The target was a sel1 repeat family protein from an unclassified Acinetobacter.

Target sequence: MNFRLYFLPLVIVFFLSSCSSSSSEPLILSEQQEKNILNEYKGLLEKKKYEKAYKKLLTLENVNNISSYAKNELGNFYENGIYVDKNLDSALKYYAEAGNENYIPAIYNVGRVRLEQGYYTEAASIFKEIENRFLS

Starting nanobody, numbered sequentially along the chain: QVQLVESGGGLVQPGGRLRLSCAASGFNFYIFDLQWYRQSPGTERELVAAIDFIRNSTDYGDSVKGRFTISRDNAKTTVYLEMNSLKPEDTATYYCSASNKKELYWGRGTQVTVSS

Co-folded model of the target and the binder:
Amino acid sequence: MNFRLYFLPLVIVFFLSSCSSSSSEPLILSEQQEKNILNEYKGLLEKKKYEKAYKKLLTLENVNNISSYAKNELGNFYENGIYVDKNLDSALKYYAEAGNENYIPAIYNVGRVRLEQGYYTEAASIFKEIENRFLS
Amino acid sequence: QVQLVESGGGLVQPGGRLRLSCAASGFNFYIFDLQWYRQSPGTERELVAAIDFIRNSTDYGDSVKGRFTISRDNAKTTVYLEMNSLKPEDTATYYCSASNKKELYWGRGTQVTVSS
Repeated sequence: MNFRLYFLPLVIVFFLSSCSSSSSEPLILSEQQEKNILNEYKGLLEKKKYEKAYKKLLTLENVNNISSYAKNELGNFYENGIYVDKNLDSALKYYAEAGNENYIPAIYNVGRVRLEQGYYTEAASIFKEIENRFLS
Repeated sequence: QVQLVESGGGLVQPGGRLRLSCAASGFNFYIFDLQWYRQSPGTERELVAAIDFIRNSTDYGDSVKGRFTISRDNAKTTVYLEMNSLKPEDTATYYCSASNKKELYWGRGTQVTVSS
């Protein structure tokens, strides 16, 4: 295993030189642009266009107002092997990223993956912790 | 309130053993990676050991590999460092940490002193 360095995260604002023919970086979307993109994604799912849906999600995972939803959806693709091979490690990675943004459904999904892996005590603890948040 | 509370430090002779514990609360422990760092006066804090949440994969600093073992107990929300074959150069304040891509939490540290 490789040695990993763990430091305080540095937020580096890095301006790429404008070498591309158009603005390619995702920015903060308007409420209407967000709604249109999510409807397009959901339409792709309804038509079972899973490759296009997956690739759409990849473009959305760094868009602040929809990032958690997109990451949680990517987790579901890997958990269930939709277009991609089933991979619970990748599912956990995406659910954890969404959960780190305080997207509670993704933390619940971590619990479901642990249940599938046979970690029943851990899964139960996760579910109970989420339940306690709602009862607060 | 996020809390990481280290315990188990102390004075030990060269060749001795210690077990450090770090009790965690106030965050989603199950989806954080965990680490032990150490720092001696006049030096930068250095990574000692790490364990991830996905598969409990471990990594160690070169100077402690084979002598120290990190483990985690998700049910007790506690991370451990088993330290064997301790040397004077292991003398430091040991810090527990928990991290994800955006957040890094630190404990207050526990002193380990290895001297004859």

The structures and binding outcomes here are all computed predictions, with no affinity measurements behind them.

The first round tried Y30G in the binder's CDR1, where the tyrosine had rested against the target's I126. For Y30G, predicted binding was far lower than for the template, the best design so far. The variant found no reliable pose. Glycine has no side chain to cover an isoleucine, and it also loosens a loop, so either effect could have contributed.

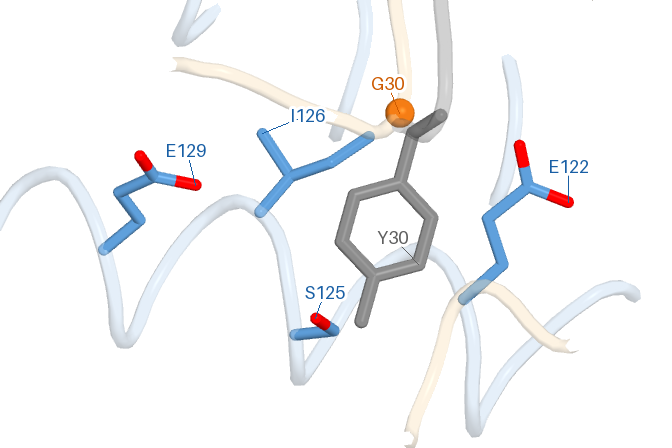
Y30G near target residues E122, S125, I126 and E129, with the old side chain in gray, the new one in orange and the target's residues in blue. Each close-up shows one of several predicted models, with close polar atoms joined by dashes; a bond that most other predictions lack is treated as absent in the text.

Round two made N100T in CDR3. The binder's N100 had hydrogen-bonded to and packed against a target asparagine that also happens to be N100. Under this change, modelled binding was much worse, and the binder's placement became uncertain. Threonine is polar too, but it is shorter and branches near the backbone, so it probably could not reproduce the pairing of the amides.

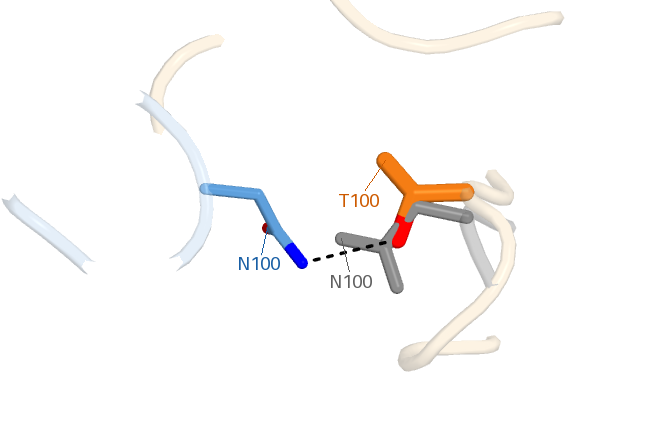
The binder's N100T beside the target's N100.

Round three paired K101L with L104Y, both in CDR3. K101 had lain against the target's E97 and formed a salt bridge with it, despite the like charge of target K93 nearby. L104 had no consistent contact. Given K101L/L104Y, the variant was expected to fall far short of the template, and no dependable pose emerged. The missing charge was a natural suspect, though the effects of the two changes could not be separated.

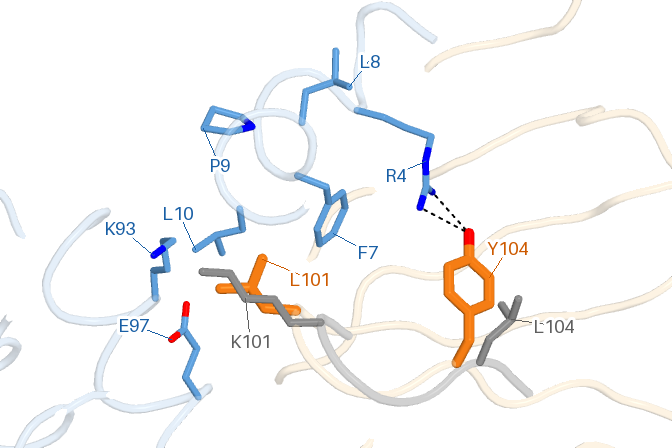
K101L/L104Y with target residues R4, F7, L8, P9, L10, K93 and E97.

Round four moved to the framework with L47F, at a leucine that had no regular contact with the target. Once it was made, the binder was predicted to grip about as tightly as before. The pose shifted, but the phenylalanine found no lasting partner either, which may explain why its extra bulk mattered so little. The template kept L47.

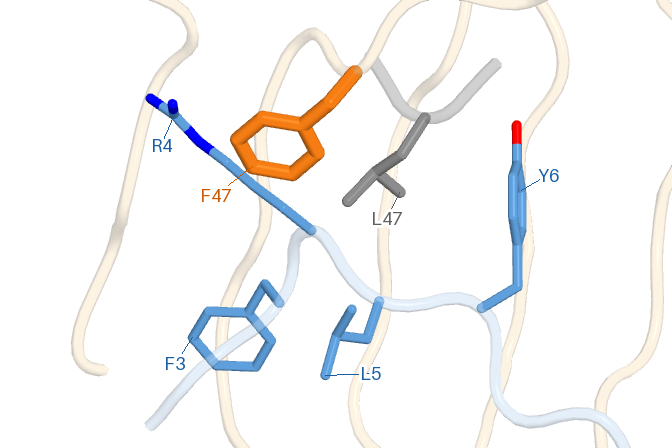
L47F with target residues F3, R4, L5 and Y6.

Round five tested F53M in CDR2. The phenylalanine ring had sat against the target's L92 and A96, while its backbone hydrogen-bonded to target R114. The change sharply worsened predicted binding and left the pose unresolved. Methionine is also hydrophobic, but a flexible chain may be a poor substitute for a flat, rigid ring lying on a helical surface.

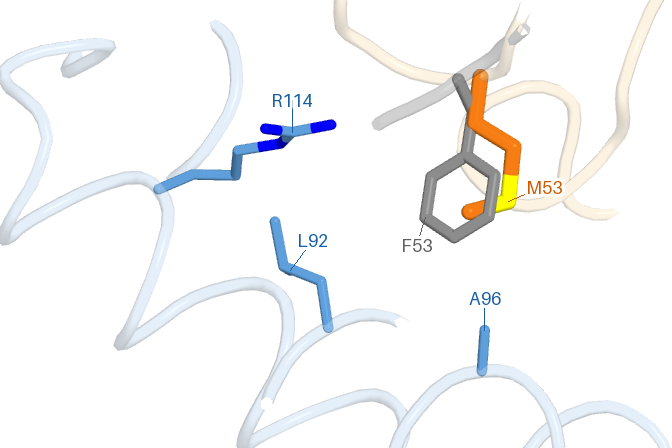
F53M overlaid on the earlier design's pose, with target residues L92, A96 and R114.

Round six made K101R on its own, at the lysine bridging to the target's E97. The variant's computed affinity decreased steeply, and it had no trustworthy pose. Since arginine keeps the positive charge, charge alone was evidently not enough. Its broader, longer tip may have fitted badly between target E97 and K93.

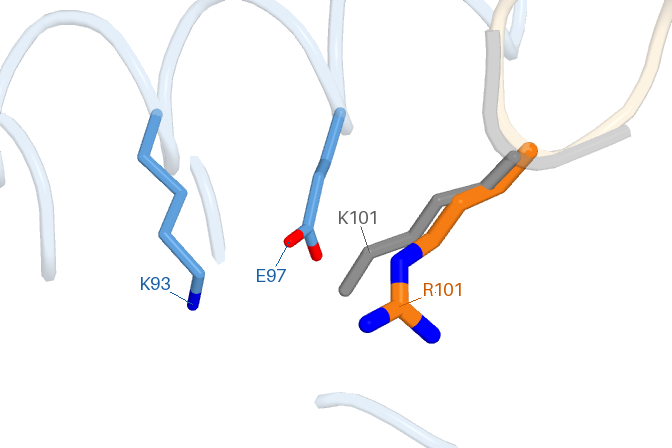
K101R superimposed on the earlier design's pose, with target residues K93 and E97.

Round seven put tyrosine in place of that same salt-bridging lysine. For K101Y, predicted binding was far lower, with no clear placement on the target. Tyrosine can donate a hydrogen bond to a glutamate, but it is neutral and bulky. Together with the arginine result, this suggested that the site needed both lysine's charge and its slim shape.

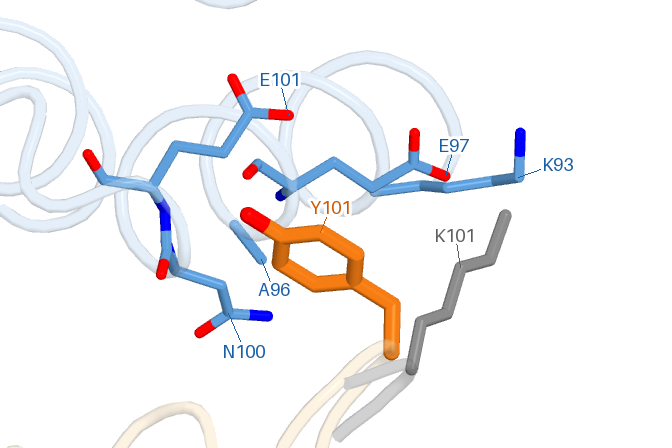
K101Y laid over the earlier design's pose, with target residues K93, A96, E97, N100 and E101.

Round eight combined Y30R and I54Y. Y30 had covered the target's I126, while I54 in CDR2 had leaned on target D89 and K93 and hydrogen-bonded to R114 through its backbone. Under Y30R/I54Y, modelled binding was much worse, and the complex could not be placed reliably. A charge beside I126 or a large ring in the isoleucine's space could each have been responsible.

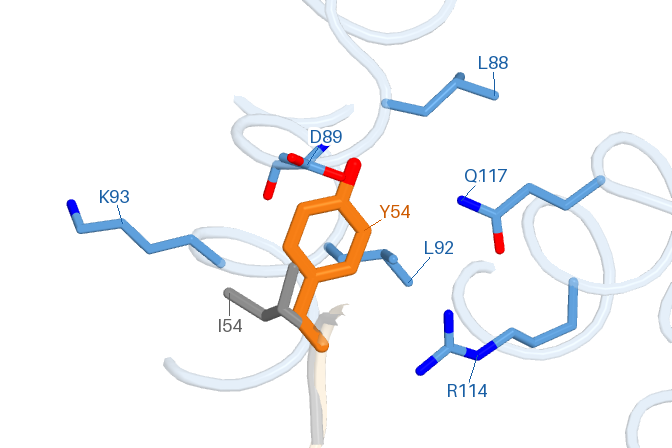
I54Y set onto the earlier design's pose, with target residues L88, D89, L92, K93, R114 and Q117.

Round nine changed neighbors in CDR2 with D52N/F53Y. D52 had no persistent target contact, and F53 was the ring on target L92 and A96. The variant was expected to bind far less well than the template, and its pose was uncertain. The added hydroxyl may have suited that nonpolar patch poorly, although the aspartate could also have been helping to shape the loop.

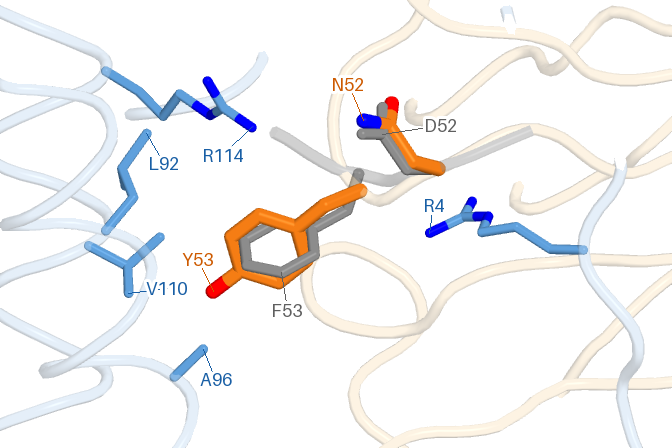
D52N/F53Y overlaid on the earlier design's pose, with target residues R4, L92, A96, V110 and R114.

Round ten tried R55Y, at the CDR2 arginine that had packed against the target's D89 and formed a salt bridge with it. With tyrosine there, the binder was predicted to grip far more loosely, and it settled into no convincing pose. A neutral ring cannot balance an aspartate's charge, so losing the bridge was the likely cost.

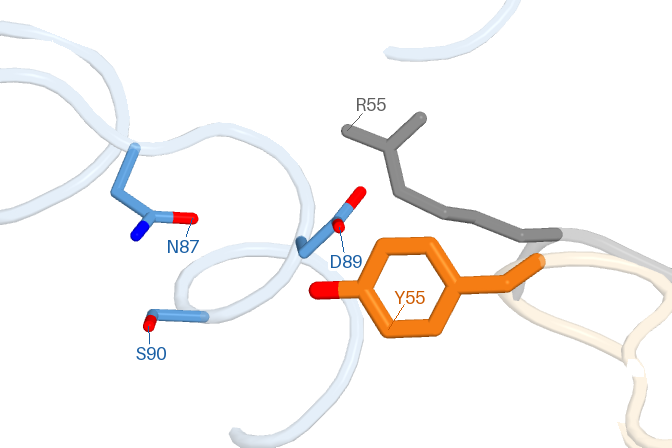
R55Y superimposed on the earlier design's pose, with target residues N87, D89 and S90.

Round eleven introduced N28Y/D52Y. N28 in CDR1 had hydrogen-bonded to the target's R133, whereas D52 had no steady partner there. The pair greatly worsened computed binding and gave no dependable pose. Both changes replaced a small polar side chain with a large ring, and with no contacts to inspect, it was unclear which mattered.

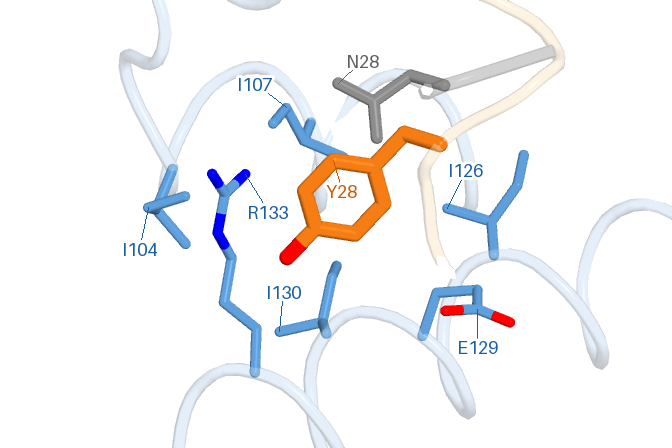
N28Y with target residues I104, I107, I126, E129, I130 and R133.

Round twelve made Y30N/R55K, altering the ring on the target's I126 and the arginine paired with target D89. This variant's predicted affinity decreased, plainly but less steeply than in the earlier losses, and its pose was again unreliable. Lysine kept a positive charge available for D89, which may have softened the loss, while asparagine offered little nonpolar surface to I126. Neither change was tested alone.

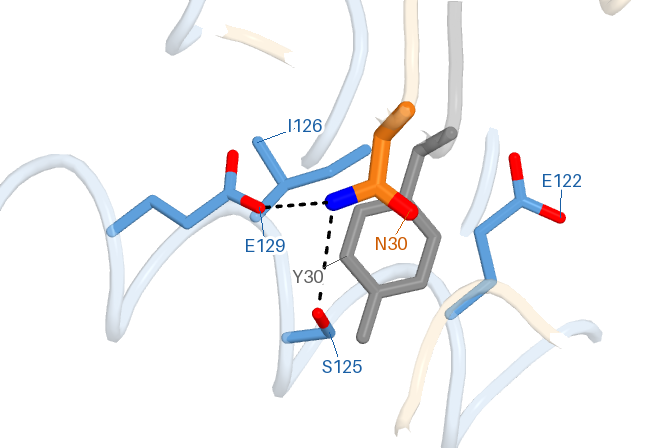
Y30N with target residues E122, S125, I126 and E129.

Round thirteen joined F27I in CDR1 to K101G. F27 had only grazed the target's E129, and K101 supplied the bridge to target E97. For this pair, modelled binding was far lower, with no well-defined pose. Removing the lysine's side chain fitted the pattern of every other replacement at 101, though F27I may have added to the loss.

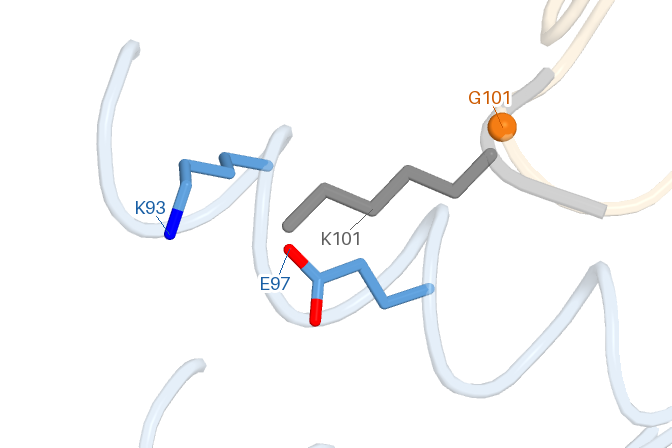
K101G laid over the earlier design's pose, with target residues K93 and E97.

Round fourteen tried F32W in CDR1, where the phenylalanine had just brushed the target's N100. Under F32W, predicted binding was better, and the variant became the new template. The pose shifted, and the tryptophan both packed against target N100 and hydrogen-bonded to it. Tryptophan keeps an aromatic face while adding reach and a ring NH, which probably turned a glancing contact into a useful one.

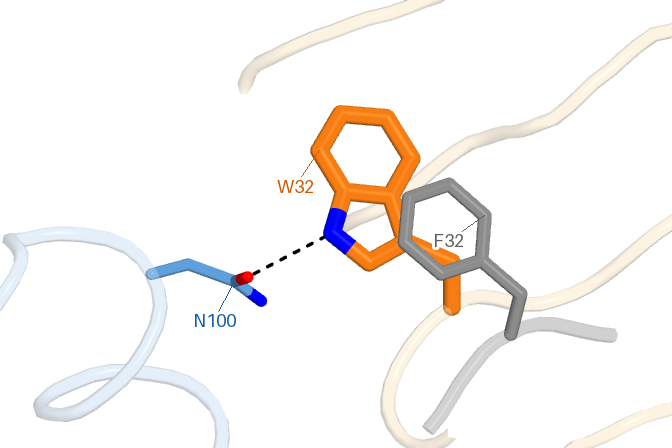
The binder's F32W beside the target's N100.

Round fifteen added N28R/E103N to the W32 template. N28 had hydrogen-bonded to the target's R133, and E103 in CDR3 had no consistent contact. Given these changes, the variant was expected to surpass the template by a wide margin, and both were carried forward.

In a shifted pose, R28 formed a salt bridge with target E129, packed against E129 and I107, and hydrogen-bonded to the backbone of G99 and to N102 in a target loop. The binder's Y30 gave up packing on I107 and E129 and gained a hydrogen bond to E129. Arginine's long stem and charged tip seemed well matched to this mixed surface, even with the like charge of target R133 close by. N103 still had no steady partner, but removing an acid may have helped near the target's glutamates, so the gain belonged to the pair.

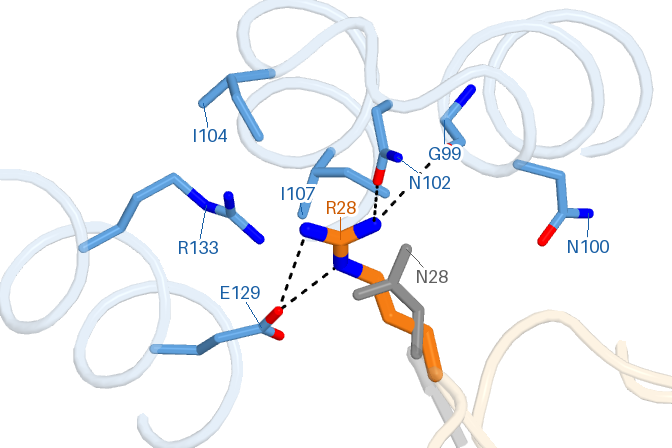
N28R with target residues G99, N100, N102, I104, I107, E129 and R133.

Round sixteen made F53Y by itself on the new template, where F53 still lay on the target's L92 and A96 and its backbone still bonded to R114. Once the hydroxyl was added, the binder was predicted to grip more loosely, so F53 stayed. The pose moved, and the tyrosine kept the A96 and R114 contacts but lost L92. The binder's L104 newly touched target Y6, without making up the difference. As with methionine, the likely explanation was that this nonpolar patch fitted a plain phenyl ring best.

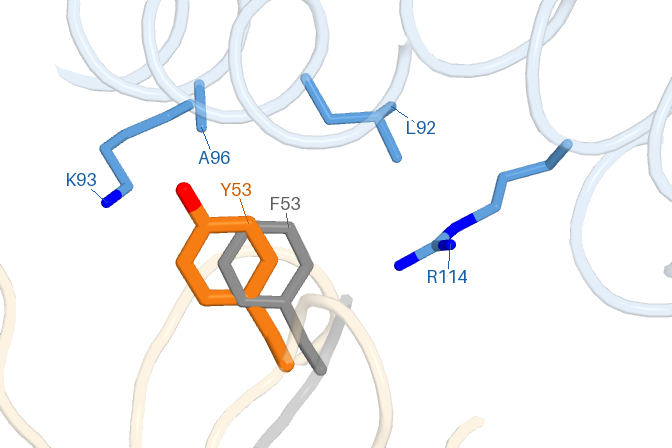
F53Y with target residues L92, K93, A96 and R114.

The best design overall was the one from round fifteen, carrying N28R/F32W/E103N. It was predicted to bind far better than the starting nanobody, although its modelled interface was only moderately certain.

Final sequence: QVQLVESGGGLVQPGGRLRLSCAASGFRFYIWDLQWYRQSPGTERELVAAIDFIRNSTDYGDSVKGRFTISRDNAKTTVYLEMNSLKPEDTATYYCSASNKKNLYWGRGTQVTVSS

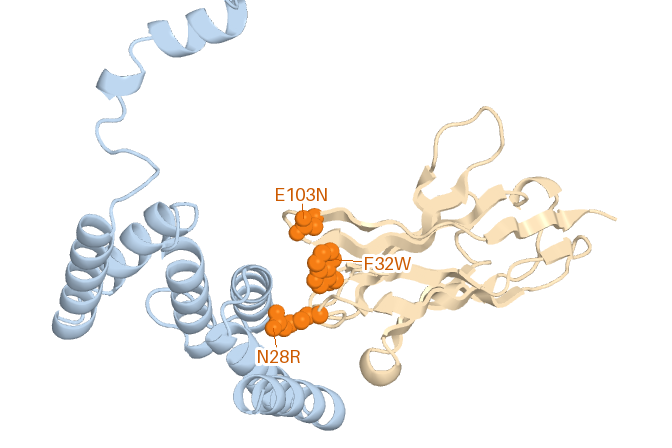
The whole final complex, with the target in pale blue, the binder in pale orange and the side chains that differ from the start as orange spheres.

The predictions favored a binder that covered the nonpolar patches on this target's helices and met its acidic residues with positive side chains. In CDR1, that meant arginine at 28 reaching target E129, I107, G99 and N102, tyrosine at 30 over I126, and tryptophan at 32 hydrogen-bonding to N100. The binder's I31, never varied, packed on target A96, N100 and V110. In CDR2, it meant phenylalanine at 53 on target L92 and A96, the backbone at 53 and 54 bonding to R114, and arginine at 55 paired with D89. In CDR3, it meant asparagine at 100 against the target's N100 and lysine at 101 paired with E97, with the untested K102 bridging to E101.

The predictions went against stripping the ring from 30, putting threonine at 100 or losing the charge at 55. They also disfavored close substitutes at well-fitted positions, such as tyrosine or methionine at 53 and arginine at 101. The computed gains came where contact had been slight, with larger side chains that could both pack and hydrogen-bond while the established contacts largely stayed in place.